# Editing a nanobody against a DUF7660 domain-containing protein

Target, a DUF7660 domain-containing protein from *Nonomuraea glycinis*: MDLVTDTERIVTREDLANFVAALAAAADSPEVDEWENNNLPRFLDGLSGWLYGMRGYFVNQGLNEPEQPSWKLVGEMLAAATLYE

Starting nanobody, numbered sequentially along the chain: QVQLVESGGGPVEAGGSLRLSCAASGRTSGIFYMAWFRQAPGKEREFLSVLFRIGGRTSIADSVKGRFTMSRDPAKITVYLQMNGLKPEDTAVYYCAARRDPFSDTIPPPDEYDDWGQGTQVTVSS

Predicted structure:
Amino acid sequence: MDLVTDTERIVTREDLANFVAALAAAADSPEVDEWENNNLPRFLDGLSGWLYGMRGYFVNQGLNEPEQPSWKLVGEMLAAATLYE
Amino acid sequence: QVQLVESGGGPVEAGGSLRLSCAASGRTSGIFYMAWFRQAPGKEREFLSVLFRIGGRTSIADSVKGRFTMSRDPAKITVYLQMNGLKPEDTAVYYCAARRDPFSDTIPPPDEYDDWGQGTQVTVSS
Repeated sequence: MDLVTDTERIVTREDLANFVAALAAAADSPEVDEWENNNLPRFLDGLSGWLYGMRGYFVNQGLNEPEQPSWKLVGEMLAAATLYE
Repeated sequence: QVQLVESGGGPVEAGGSLRLSCAASGRTSGIFYMAWFRQAPGKEREFLSVLFRIGGRTSIADSVKGRFTMSRDPAKITVYLQMNGLKPEDTAVYYCAARRDPFSDTIPPPDEYDDWGQGTQVTVSS
């Protein structure tokens, strides 16, 4: 997978902060052209859409949606926001 | 449009191993699932494994659990199928498939995958 979806190593708040910093650097580089949602309005719309539907993504994996977001889940939502339309 | 290209197939002796690769190119931004299927002569396509792009989790069919594992390249949209302990009944064309809609079904059957590779032949001799 590409680096913007490399959320598997996120465990702590500091890990999430480092991931978000990497997203910001990618957004300020030519790499952003690979994002489906490459400007603030589209990114927020993608994030909103993912949040509305993400229970289905967990169910498709045979999992329950967590009741509380982990730092890893927050990273996953942000990664999805770059891609989901 | 997305192109999926499988590689790594070929002849192998029973008990041997192979590693298949599937590279995605083109408009890959909307792909949320990548999966492996196989089709033996005269049979329906059989699901083997799927990778969920967000989160990186994988699921593998019971029929090959313990022998096959799915993984991905962390830097690019490429997935692998490691096949160990191969048997003659594993002889088939192996296909990579991709799906864009993350939410529409619980476990996607073959007709819900949007893009398919050309397949790579695996032939296991006794």

All structures and outcomes here are computed, and none is measured in the laboratory.

## The loops facing target W50 and Y57

Round 1 changes I to R at position 54 in the binder's CDR2. The isoleucine packs against target W50, Y57, E76, A79 and A80, and its backbone hydrogen-bonds to Y57. The variant ranks far lower than the starting design, the first baseline. No reliable pose emerges, probably because a long, charged side chain fits this largely nonpolar site poorly.

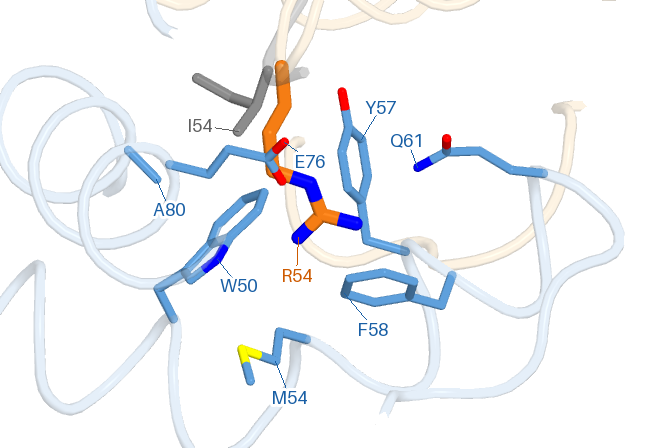
I to R at position 54, overlaid on the earlier pose near W50, Y57 and E76, with the old side chain gray, the new one orange and target residues blue. Here and below, any dashes link polar atoms that lie close in one sampled model; the text counts only contacts that most of the models share.

Round 2 combines R to S at position 57 with P to Y at position 102 in CDR3. Binder R57 hydrogen-bonds to target Q61 and lies against L63, while the proline contacts target W50, Y57 and Y84 and makes a backbone hydrogen bond to N60. The pair ranks far lower, with no dependable placement. Lost arginine contacts or crowding by the tyrosine could each be responsible.

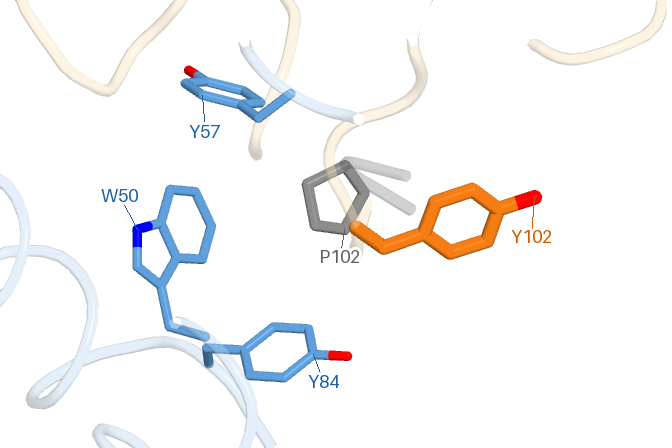
P to Y at position 102, overlaid on the earlier pose beside target W50, Y57 and Y84.

Round 3 makes two edits, R to N at position 53 and I to V at position 54. The arginine forms a salt bridge with target D2, beside the isoleucine's nonpolar site. The design drops far below the baseline and its pose is uncertain. Asparagine cannot form the salt bridge and valine fills less space, but their effects cannot be separated.

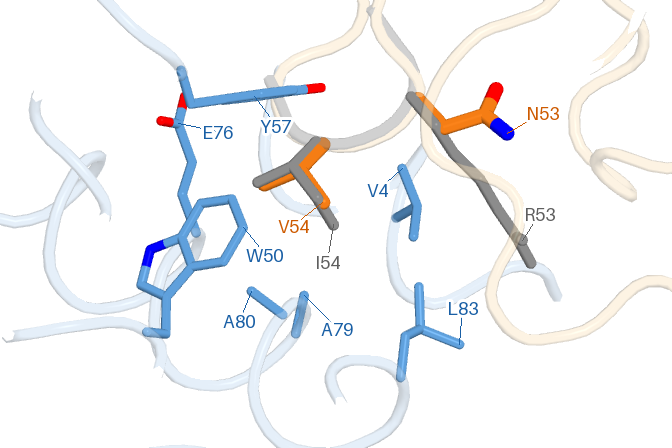
R to N at position 53 and I to V at position 54, near target W50, Y57 and A80.

Round 4 edits F to T at position 32 in CDR1, where the ring rests on target W50, L83 and Y84. The result ranks much lower and lacks a trustworthy pose. Small, polar threonine probably cannot cover this hydrophobic patch.

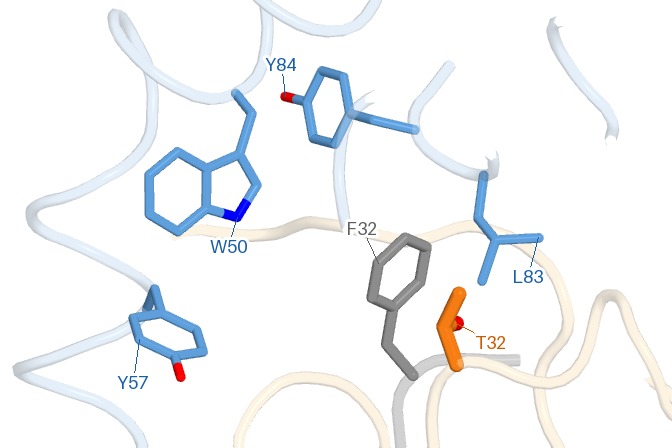
F to T at position 32, with target W50, L83 and Y84.

In round 5 the edit is F to L at position 103, whose ring lies against target W50, G53, M54, Y57 and Y84. This too ranks far lower, without a clear pose. Leucine is still hydrophobic, so the site seems to need the ring's size or flat shape.

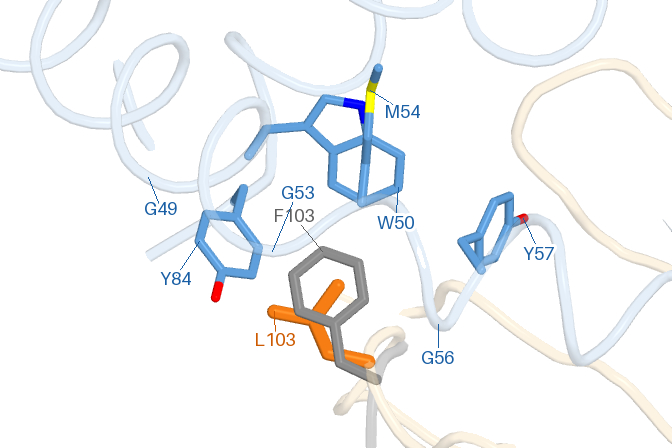
F to L at position 103, among target W50, G53, M54, Y57 and Y84.

## The edges of CDR1 and CDR3

Round 6 pairs I to F at position 31 with D to A at position 105. The isoleucine has no lasting target contact, and the aspartate only grazes target N60. The design ranks higher and becomes the baseline. Neither position gains contacts, but binder F32 now reaches target A80 and binder I107 packs against N60. The loops may settle differently, though neither edit can be credited alone.

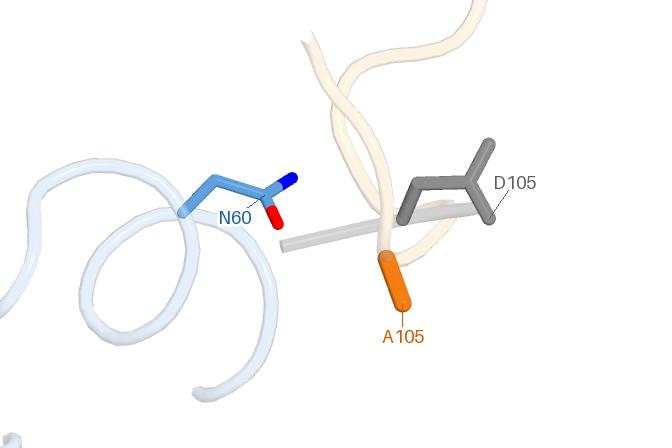
D to A at position 105, beside target N60.

Round 7 changes T to G at position 28, which has no persistent contact with the target. The variant ranks higher and is carried forward. The glycine brushes target E36, and binder framework residue I77 now meets target D2. Added flexibility may help CDR1 fit.

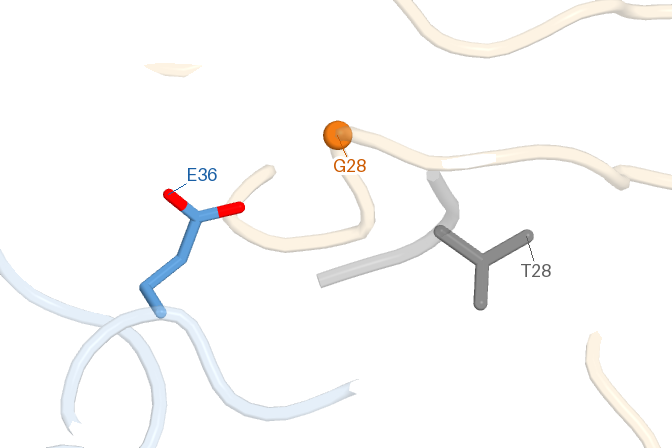
T to G at position 28 near target E36, with the old binder overlaid on the new pose.

## CDR2 and the surrounding contacts

Round 8 edits F to L at position 52, a ring that lies across target Y57, N60 and Q61. The design ranks lower than the baseline. Leucine retains Y57 and Q61 but loses N60, suggesting that the broader ring covers this helix better.

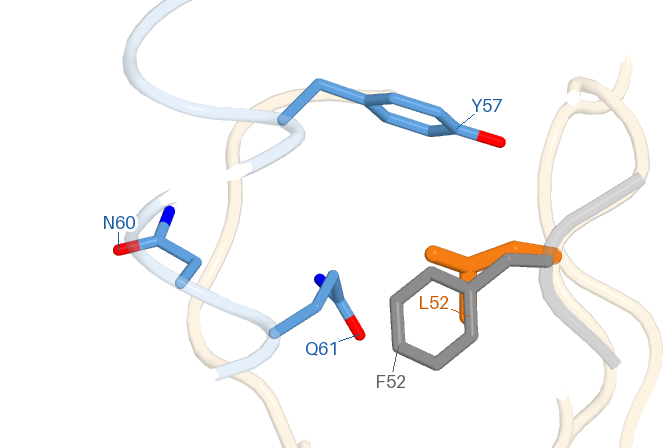
F to L at position 52, against target Y57, N60 and Q61.

Round 9 joins F to V at position 32 with G to L at position 56. The phenylalanine contacts target W50, A80, L83 and Y84, while the glycine is just within reach of target E8. Together they rank far lower, and the pose is unresolved. Losing the ring would be consistent with round 4, but the leucine may also contribute.

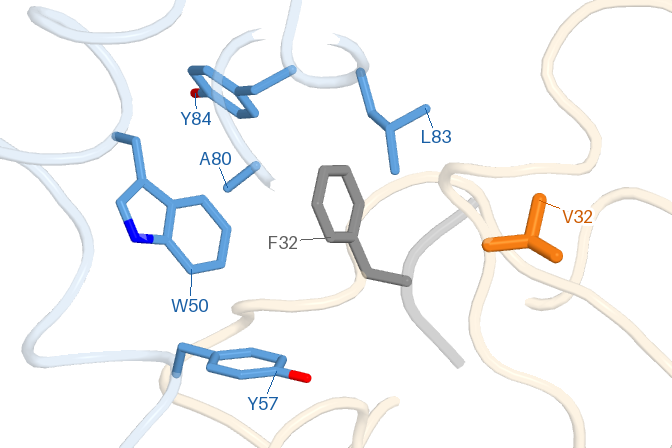
F to V at position 32, overlaid on the earlier pose by target W50, A80, L83 and Y84.

Round 10 tries F to N at position 52, again replacing the ring on target Y57, N60 and Q61. The ranking falls far below the baseline. Asparagine hydrogen-bonds to Y57 and Q61, and binder R53 gains target L83. However, binder Y33 loses its packing on Y57, R53 its backbone bond to Y57, and I54 its contact with target V4. The new bonds apparently cannot replace the ring's support of this region.

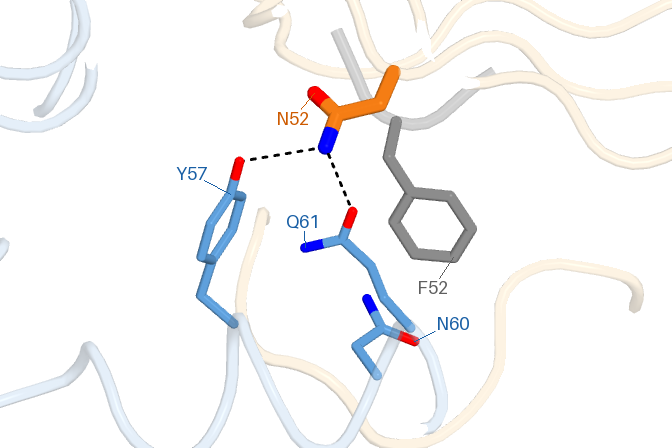
F to N at position 52, with target Y57, N60 and Q61.

Round 11 changes A to E at position 105 in CDR3, at the fringe of target N60. The variant ranks lower. Glutamate also only skims N60, so contacts do not explain the result. Negative charge may be unwelcome near this acidic target, which would also fit round 6.

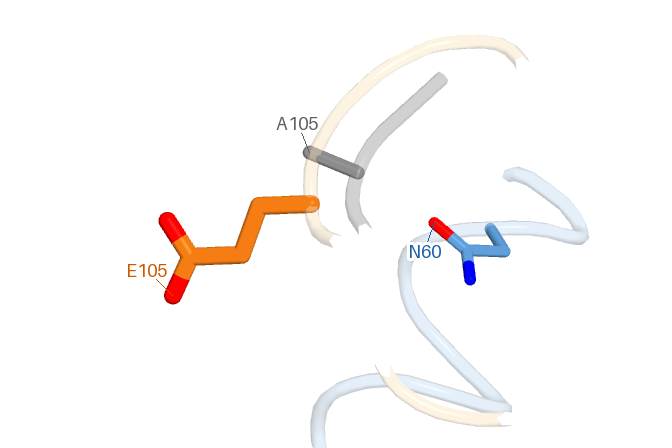
A to E at position 105, near target N60.

In round 12 the edit is G to T at position 56, where the glycine scarcely meets target E8. This ranks below the baseline. Threonine packs against E8 and hydrogen-bonds to it, while binder R72 trades packing on target T5 for a hydrogen bond. Binder R53 and I54 both lose target V4, so the added side chain may displace the loop.

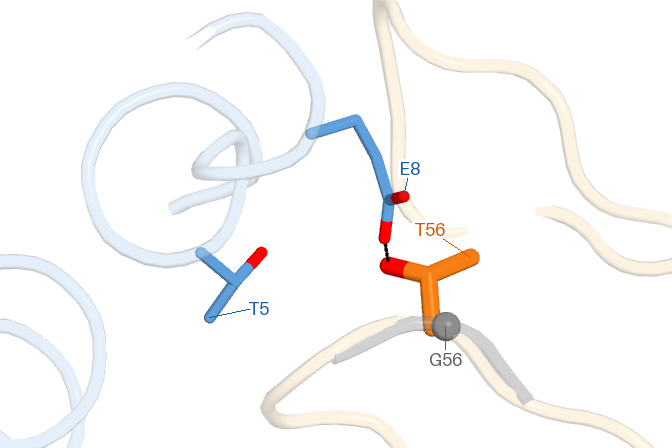
G to T at position 56, beside target T5 and E8.

Round 13 takes the same glycine near target E8 and edits G to Y at position 56. Again the design ranks lower, although tyrosine packs against target V4, T5 and E8 and hydrogen-bonds to the backbone of V4 and T5. Both single substitutions here add contacts without benefit, suggesting that the loop prefers glycine's backbone freedom.

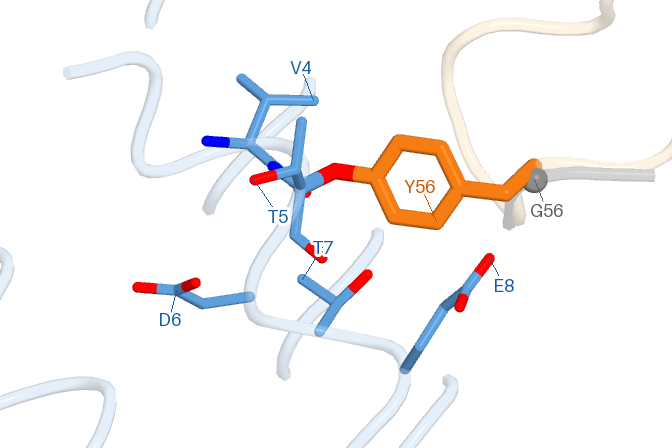
G to Y at position 56, along target V4, T5 and E8.

## Around target N60 and L83

Round 14 changes T to G at position 106, which in the baseline has only marginal contact with target N60. The variant ranks higher and becomes the new baseline. The glycine remains marginal, while binder R53 loses target V4 and binder P102 loses target Y57. These contacts do not account for the gain, which may come from a less strained CDR3.

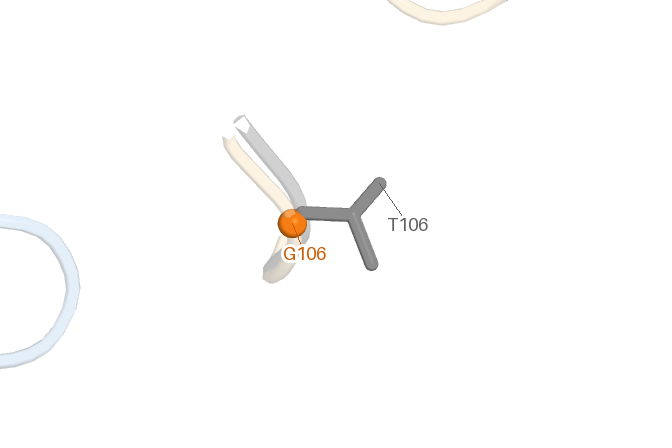
T to G at position 106, with no target residue close enough to be drawn.

Round 15 repeats F to L at position 52 on this baseline, where the ring still covers target Y57, N60 and Q61. This time the design ranks far lower. Leucine keeps Y57 and Q61 and reaches target F58 and L63, but loses N60. Binder F32 and Y33 gain interactions with Y57, while F32 leaves target A80 and binder S29 and G30 lose their backbone bonds to target E36. The ring at 52 thus appears to help hold CDR1 in position.

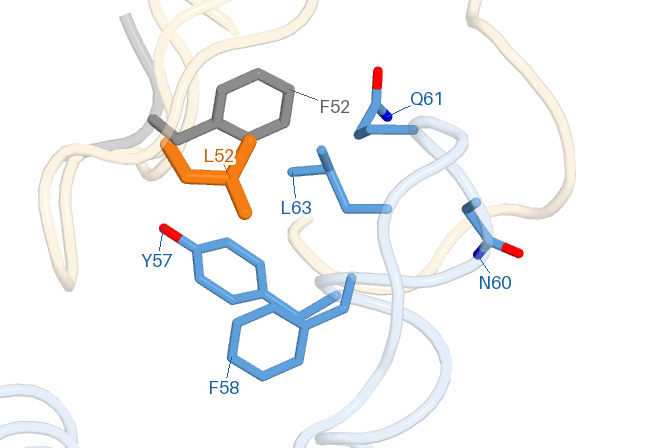
F to L at position 52, among target Y57, F58, N60, Q61 and L63.

Round 16 edits F to P at position 31, where the ring lightly touches target L83. The design ranks lower. Proline makes no lasting target contact, and although binder P102 regains target Y57, the backbone bonds from binder G30 to target E36 and binder P74 to target T5 disappear. Proline's rigidity may distort CDR1.

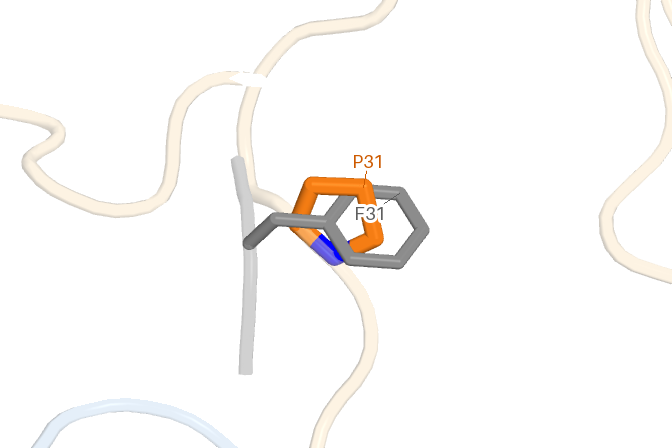
F to P at position 31, with no target residue close enough to be drawn.

## The complete interface

The best design is that of round 14, which ranks far higher than the start and has a confidently predicted interface. It carries T to G at position 28, I to F at position 31, D to A at position 105 and T to G at position 106.

Final sequence: QVQLVESGGGPVEAGGSLRLSCAASGRGSGFFYMAWFRQAPGKEREFLSVLFRIGGRTSIADSVKGRFTMSRDPAKITVYLQMNGLKPEDTAVYYCAARRDPFSAGIPPPDEYDDWGQGTQVTVSS

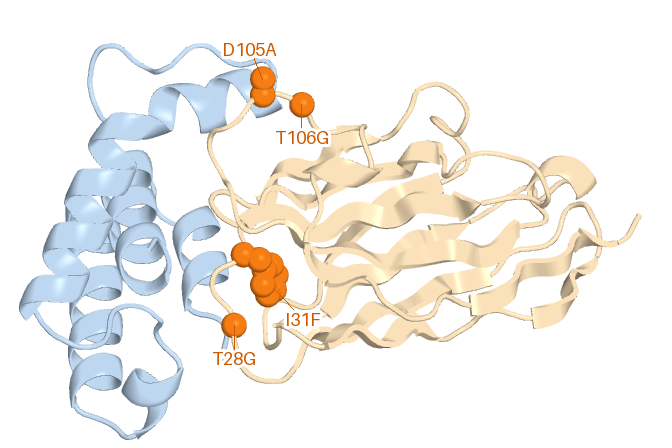
The final complex, with the target pale blue, the binder pale orange and the side chains that differ from the start as orange spheres.

The predictions favor a hydrophobic core over target W50, Y57 and Y84. This means aromatic rings at binder positions 32 and 103, nonpolar isoleucine at 54, and phenylalanine at 52 across target Y57, N60 and Q61. Binder P102 also packs here, but is never edited alone.

Polar contacts surround that core in the model. Binder R53 and R72 form salt bridges with target D2 and E8, and binder R57 and Y33 hydrogen-bond to target Q61 and N60. The backbone of binder S29 and G30 holds target E36. None of these residues is tested individually.

All the retained edits lie at the margins, where the predictions favor glycine at binder positions 28, 56 and 106, alanine over glutamate at 105, and phenylalanine over proline at 31. They argue against shrinking the core rings, putting arginine at 54, or enlarging position 56 merely to add contacts.